Designing a minibinder against an Actinomycetes ester cyclase

The target is an ester cyclase from Actinomycetes: MTSEQTTKDSANVHVVRRFIDEVVNGGKTELIEELWHADLVWEGGSLGEQKGIDAYKKMMGGGGGTNRWIGLHLVVHDTFESGDQVVVTFTNSGQRKGRLFGIFPFTSKRGSWNGVGVYTLRDGKIARGWFVEDVVAMLRSLGAAGALNMITSGGK

The starting minibinder is: MSPKIRRVNEEMLREDRRFLRTTEERIEHLEANDGFSPEAKRKLLRIKREFARNDRKLIREIERALAQ

Folding the sequences together gives this model.
């Protein structure tokens, strides 16, 4: 069965879109229990694997104190579906407060970078997910390009 | 190079190499899925190449800095 021809309006696509629109962009972390399985697996790039809905909610709730992102927003460009997988391509954006490596301040500039998210669904809920994002583009667009150049020149 | 800047370069190199490998492997699994259209695979390939190009350029800069 060739499932890529299903419309973006499939039940699985709708679940992923609600997660992006209401949880990721809208901050409604209480909806995670509605949209994700309790035994979920998340493979969040450099943050490693998160198992179980409680660990994931803690991660999404910004544990560890001050929120260092302002105005995060994810715009979906393409949605592809095959079997139980939904793949989205997107542009993420926002401002970063703080210092790169504790040394180089980010600017107040709003950055923008591309990414791919992959969601595996089971019985209408998300069971596994992962993102990859263009981290280099992220750092340079957030105004850290000068800092990166200084670091990679050895401080020269 | 100061010890602090060397440590930052070493950590960045380790993280960037891991990120490049993970990104390519994950997108390649999607490319190998016959359930995705040629158009989807072309878009995924373009994204993989874009991310790899940016990351490889930074890796080379870090390697050069650490070799001095």
């Amino acid at each position: 069965m060739t499932s890529e021809q299903t419309t973006k309006d499939s039940a699985n696509v709708h679940v992923v879109r609600r997660f992006i629109d209401e949880v990721v962009n809208g901050g409604k972390t209480e909806l995670i229990e509605e949209l994700w399985h309790a035994d979920l697996v998340w493979e969040g790039g450099s943050l490693g694997e998160q198992k179980g809905i409680d660990a994931y909610k803690k991660m999404m709730g910004g544990g560890g104190g001050t929120n260092r992102w302002i105005g995060l927003h994810l715009v979906v460009h393409d949605t592809f579906e095959s079997g139980d997988q939904v793949v989205v391509t997107f542009t993420n954006s926002g401002q970063r407060k703080g210092r790169l490596f504790g040394i180089f301040p980010f600017t107040s500039k709003r950055g923008s970078w591309n990414g791919v998210g992959v969601y595996t669904l089971r019985d209408g809920k998300i069971a596994r997910g992962w993102f990859v994002e263009d981290v280099v583009a992220m750092l340079r667009s957030l105004g850290a390009a000068g800092a990166l150049n200084m670091i990679t020149s050895g401080g020269k | 190079m100061s010890p602090k800047i060397r440590r930052v370069n070493e950590e960045m190199l380790r993280e960037d190499r891991r990120f490049l490998r993970t990104t390519e492997e994950r997108i390649e699994h999607l490319e190998a899925n016959d359930g995705f259209s040629p158009e989807a695979k072309r878009k995924l390939l373009r994204i993989k190449r874009e991310f790899a190009r940016n990351d490889r350029k930074l890796i080379r800069e870090i390697e050069r800095a650490l070799a001095q």

Every structure and binding effect described here is a computational prediction, not a measurement.

The first variant puts arginine in place of the binder's Phe19, phenylalanine in place of Leu30 and lysine in place of Phe36. Predicted affinity decreases sharply, and no reliable complex emerges. In the starting design, our baseline, Phe19 meets target Glu133 and Val135, Leu30 meets target Val87, Val118 and Trp130, and Phe36 covers target Phe80, Glu81, Ser82 and Val87. Charges probably suit this packing poorly, though no replacement can be singled out.

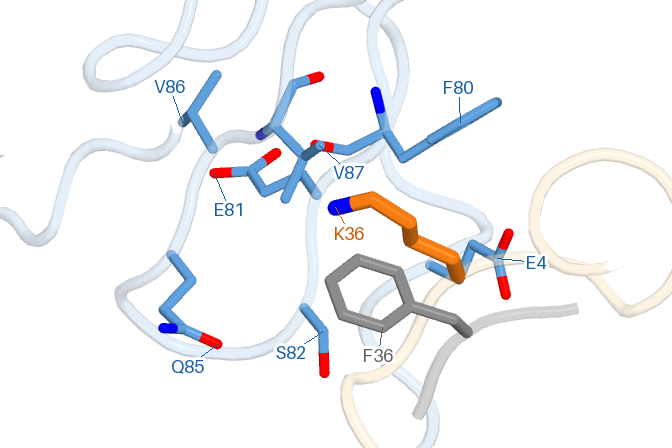
Lysine in place of Phe36 near target Phe80 and Val87, overlaid on the baseline pose, with old side chains gray, new ones orange and target residues blue. In every panel, a dashed line is a polar contact in that particular model; the text goes by what most predictions agree on, which may be fewer bonds.

Next come isoleucine in place of the binder's Leu30, histidine in place of Phe36 and glutamine in place of Glu61. Predicted binding is much weaker, with no dependable pose. Histidine is more polar than phenylalanine, isoleucine branches closer to the backbone than leucine, and glutamine lacks the charge that pairs Glu61 with target Arg140. Any of these could matter.

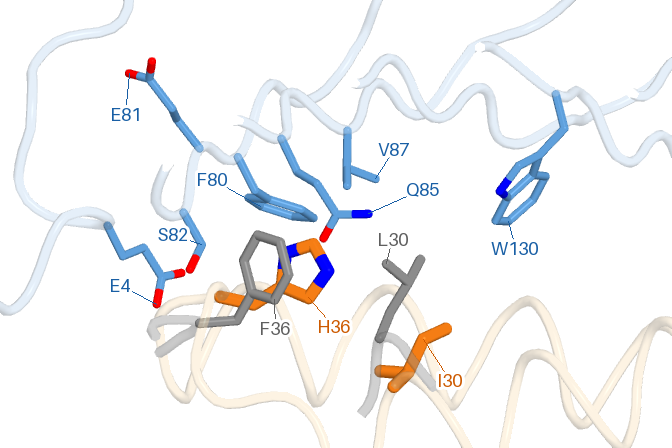
Histidine at 36 and isoleucine at 30, overlaid on the baseline pose near target Phe80, Val87 and Trp130.

With glutamine in place of both Leu30 and Asn33 in the binder, and serine in place of Glu50, predicted affinity decreases. Gln30 loses leucine's hydrophobic contacts, and Gln33 hydrogen-bonds to target Gln85 instead of Ser82. Ser50 removes a negative charge near target Asp134, but any relief seems outweighed, perhaps by the lost packing.

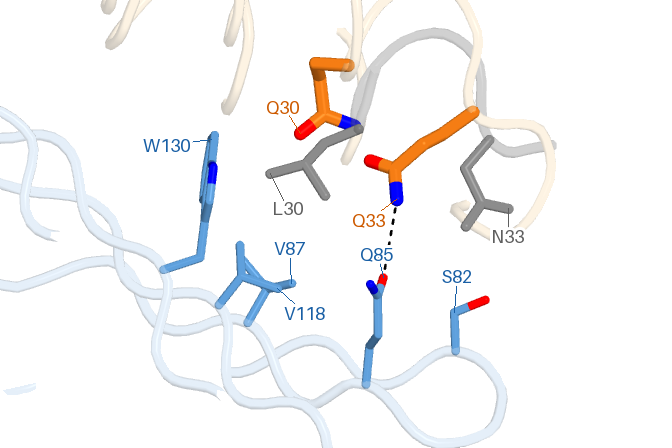
Glutamines at 30 and 33 near target Ser82, Gln85, Val87 and Trp130.

Another variant combines isoleucine in place of the binder's Glu50, glutamate in place of Phe51 and glutamine in place of Glu61. Predicted binding is far weaker, and the placement becomes uncertain. Phe51 lies across target Asn114, Gly115, Val132, Glu133 and Asp134. A carboxylate beside those acids is a plausible culprit, although it is not tested alone.

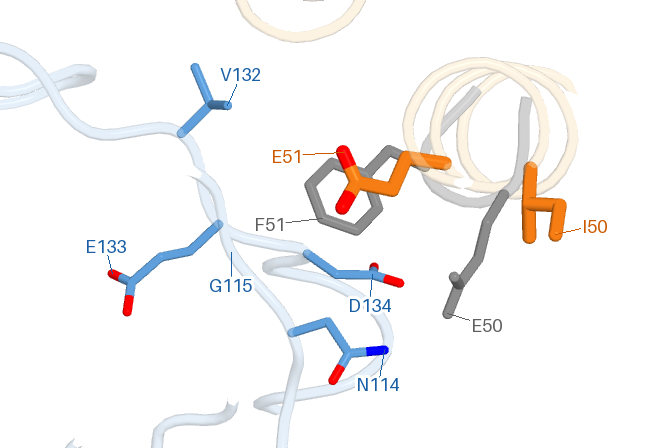
Glutamate at 51 and isoleucine at 50, overlaid on the baseline pose near target Glu133 and Asp134.

Tyrosine in place of the binder's Asn9 brings a large decrease in predicted affinity, without a credible pose. Asn9 rests against target Ile151 and hydrogen-bonds to its backbone. A long aromatic side chain probably cannot reproduce that close polar fit.

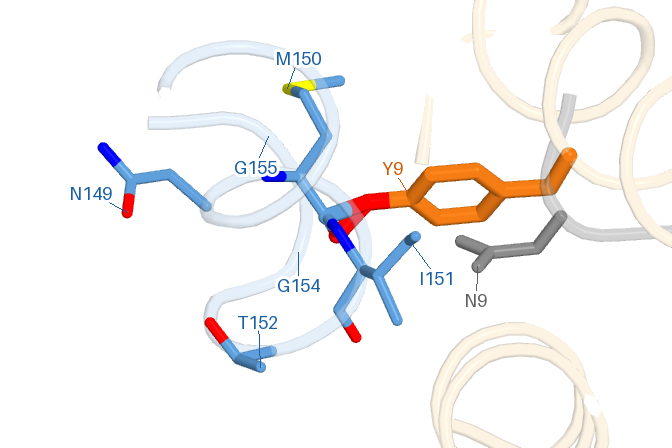
Tyrosine in place of Asn9 near target Ile151.

With tryptophan in place of the binder's Ile62, predicted binding is much weaker and the complex is unresolved. Ile62 only grazes target Thr152, so lost contacts explain little. The indole may crowd the target or disturb the binder's own helices.

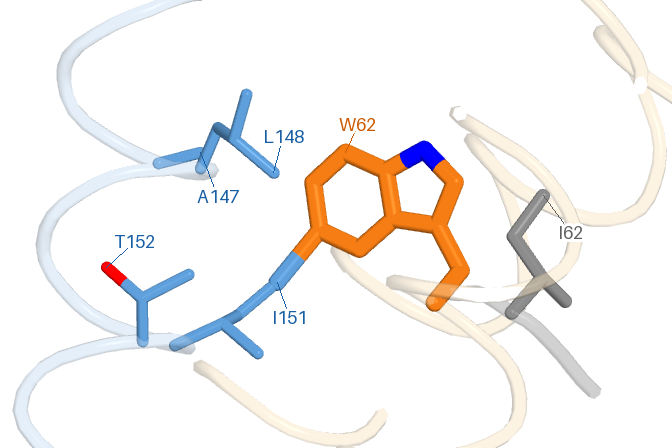
Tryptophan in place of Ile62 near target Leu148 and Thr152.

Lysine in place of the binder's Glu61 makes predicted binding weaker. The lysine still touches target Thr152 and adds a hydrogen bond to target Asn149, but the salt bridge to target Arg140 becomes a meeting of positive charges. That repulsion likely outweighs the new bond.

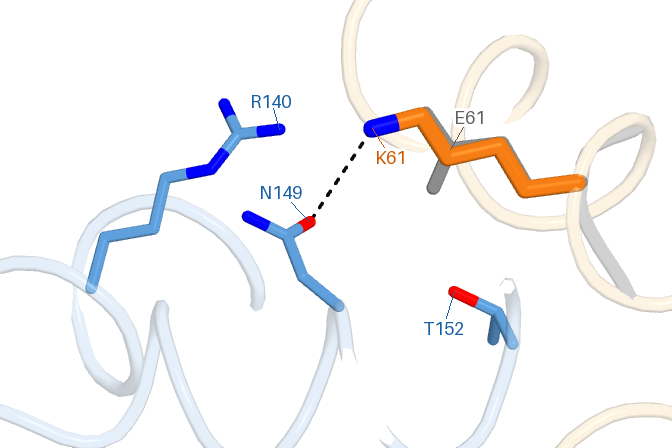
Lysine in place of Glu61 near target Arg140, Asn149 and Thr152.

When histidine goes in place of the binder's Asn54, predicted affinity decreases steeply, leaving no trustworthy pose. Asn54 hydrogen-bonds to target Asp134. Histidine can donate hydrogen bonds too, but its bulkier ring may not fit the same geometry.

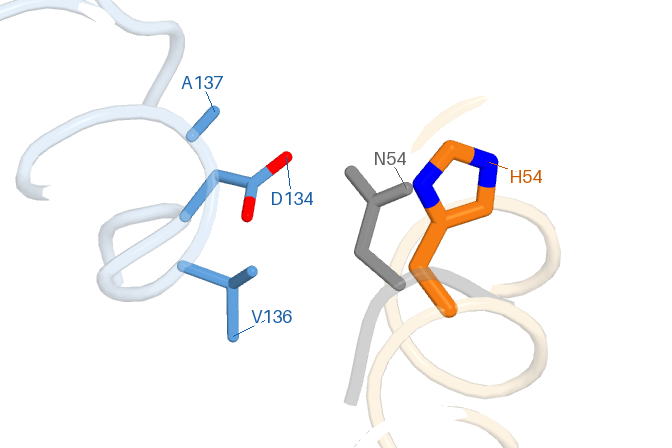
Histidine in place of Asn54, overlaid on the baseline pose near target Asp134 and Val136.

Isoleucine in place of the binder's Val8 leaves predicted affinity essentially unchanged. Both side chains sit against target Phe101 and Ile151, so the extra carbon seems tolerated without adding anything useful. The baseline keeps valine.

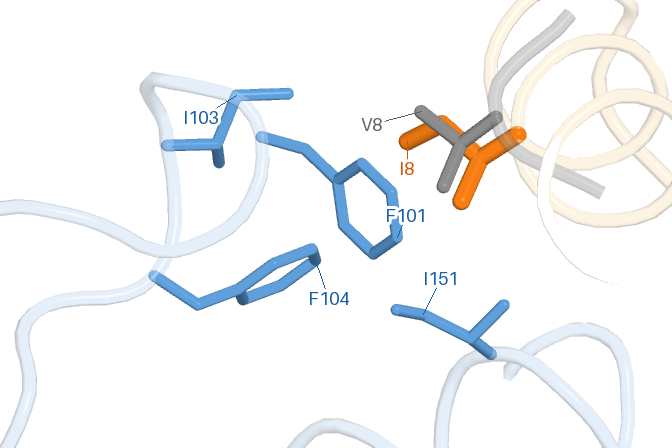
Isoleucine in place of Val8 near target Phe101 and Ile151.

Predicted binding with phenylalanine in place of the binder's Gly35 is far weaker, and no convincing pose remains. This glycine, in the loop between the helices, just brushes target Glu81 and Ser82. The turn may need glycine's backbone freedom, or simply lack room for a side chain.

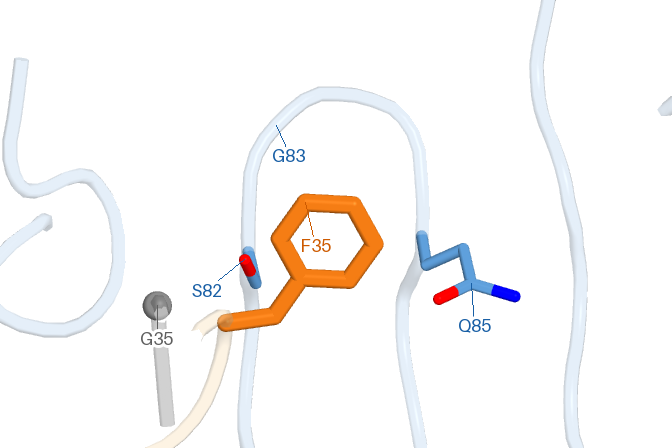
Phenylalanine in place of Gly35, overlaid on the baseline pose near target Ser82 and Gly83.

With tyrosine in place of the binder's Phe51, predicted affinity decreases greatly and the binder has no reliable placement. Only a hydroxyl is added, which suggests that the ring's seat over target Gly115 and Val132 tolerates little extra length or polarity.

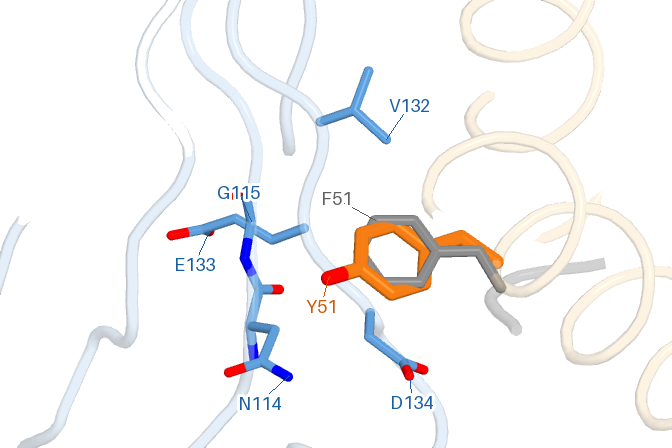
Tyrosine in place of Phe51 near target Gly115, Val132 and Asp134.

The next variant has glutamine in place of the binder's Thr23, leucine in place of Arg26 and threonine in place of Gly35. Predicted binding is much weaker. Gln23 meets target Val132 more fully, Leu26 adds target Val118 to arginine's contacts with Trp130 and Val132, and Thr35 hydrogen-bonds to target Ser82. However, the salt bridges from binder position 26 to target Glu43 and from binder Glu61 to target Arg140 both disappear. Those losses, or a strained loop, may outweigh the gains.

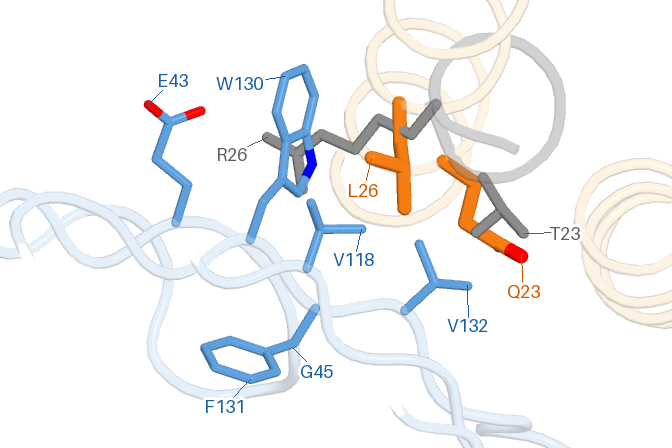
Leucine at 26 and glutamine at 23 near target Glu43, Trp130 and Val132.

Lysine in place of the binder's Arg26, tyrosine in place of Phe51 and phenylalanine in place of Leu58 together produce a large decrease in predicted affinity, with no settled pose. Tyr51 does as much alone, so we learn little about lysine facing target Glu43, or about a ring where Leu58 meets target Val136.

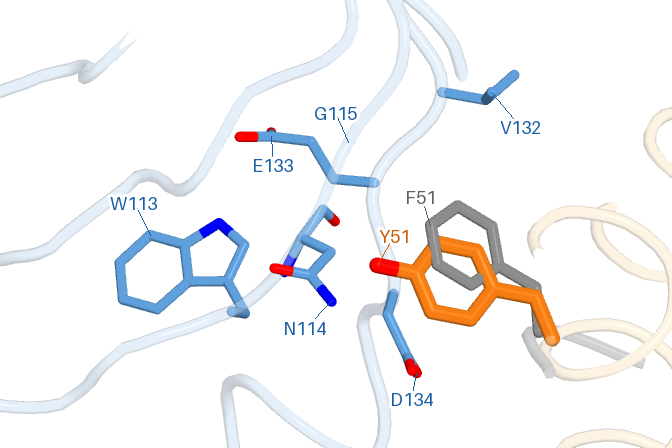
Tyrosine in place of Phe51, overlaid on the baseline pose near target Gly115 and Val132.

Histidine in place of the binder's Phe51 makes predicted binding far weaker, again without a dependable complex. Since this smaller ring fares as poorly as tyrosine, excess bulk cannot be the whole explanation. The surface around target Gly115 and Val132 appears to prefer a nonpolar ring of phenylalanine's shape.

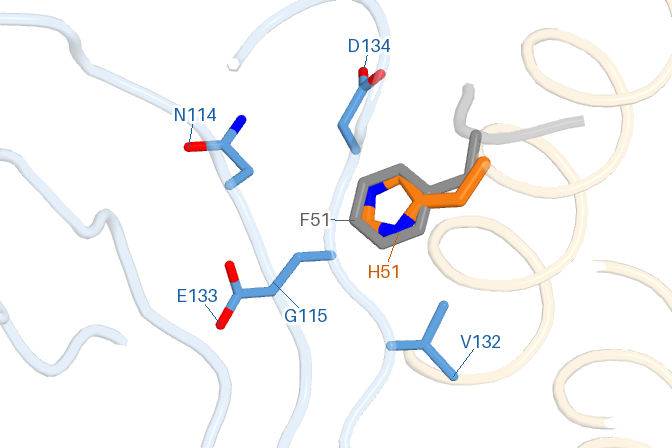
Histidine in place of Phe51 near target Gly115, Val132 and Glu133.

With isoleucine in place of the binder's Lys48, predicted affinity increases. Lysine has no consistent target partner, whereas isoleucine nestles against target Val116 and Val132, probably extending the hydrophobic patch formed by binder Ile47 and Phe51. Elsewhere, binder Leu44 gains target Val87 while binder Leu30 loses it, and binder Ile5 slips off target Ile151. This variant becomes the baseline.

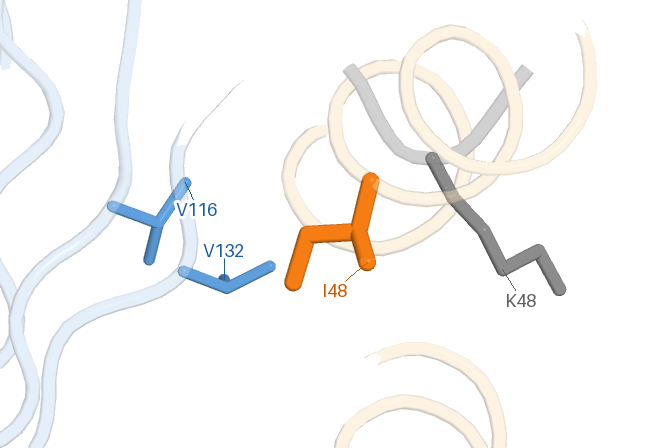
Isoleucine in place of Lys48 near target Val116 and Val132.

Keeping Ile48, a variant puts leucine in place of both Val8 and Met12 in the binder, and phenylalanine in place of Asp16. Predicted binding is stronger. Leu8 retains target Ile151, while Leu12 keeps target Phe104 and Ile151 and trades Leu148 for Ile103. Asp16 has no steady contact, but Phe16 reaches target Val135, Val136 and Leu139. Covering that greasy helical surface is an attractive explanation, though the replacements are not separated. All three are carried forward.

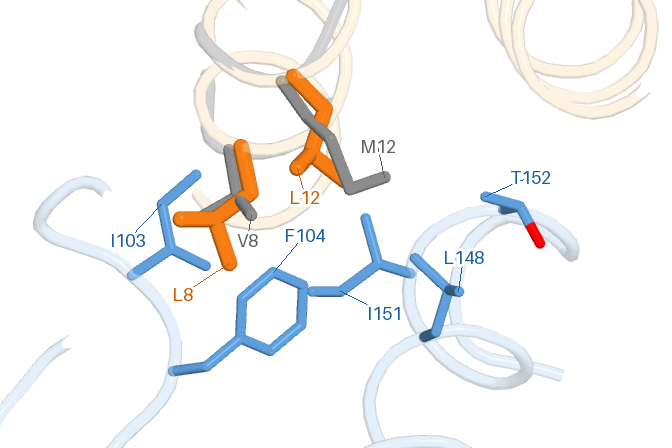
Leucines at 8 and 12 near target Ile103, Phe104 and Ile151.

This last variant is the best of the run. With Leu8, Leu12, Phe16 and Ile48, it has a confidently modelled interface and far stronger predicted binding than the starting design.

Its sequence is: MSPKIRRLNEELLREFRRFLRTTEERIEHLEANDGFSPEAKRKLLRIIREFARNDRKLIREIERALAQ

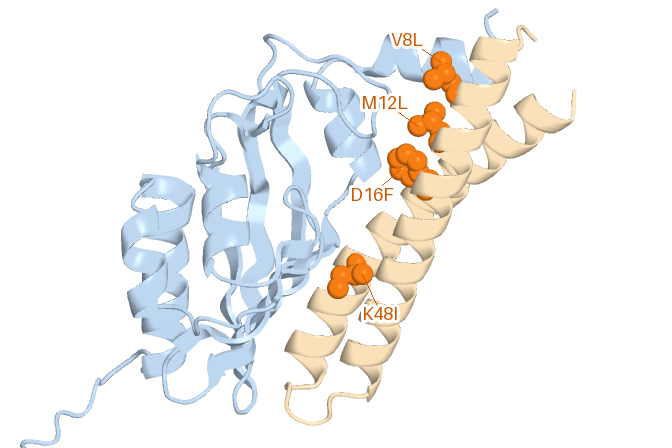
The final complex, with the target pale blue, the binder pale orange and side chains that differ from the start as orange spheres.

For this target, the predictions favor broad nonpolar coverage with closely fitted polar contacts. The clearest preferences are phenylalanine at binder position 51 over target Gly115 and Val132, isoleucine at 48 against target Val116 and Val132, and asparagines at 9 and 54 bonding to the target's Ile151 backbone and Asp134. Leucines at binder positions 8 and 12 with phenylalanine at 16 are favored as a set, covering the target's Ile103, Phe104, Ile151 and the helix around Val136. Evidence for the binder's hydrophobic Phe19, Leu30 and Phe36, and for its Arg26 pairing with target Glu43, comes only from combined replacements, but supports keeping them.

The predictions disfavor polar side chains at binder position 51, rings at 9 and 54, and bulk at 35 and 62. They also disfavor a positive charge at binder position 61 near target Arg140, although the original salt bridge is not a steady feature of the final model. Both gains in predicted affinity involve a hydrophobic side chain in place of a charged one that has no consistent partner and lies within reach of nonpolar target surface.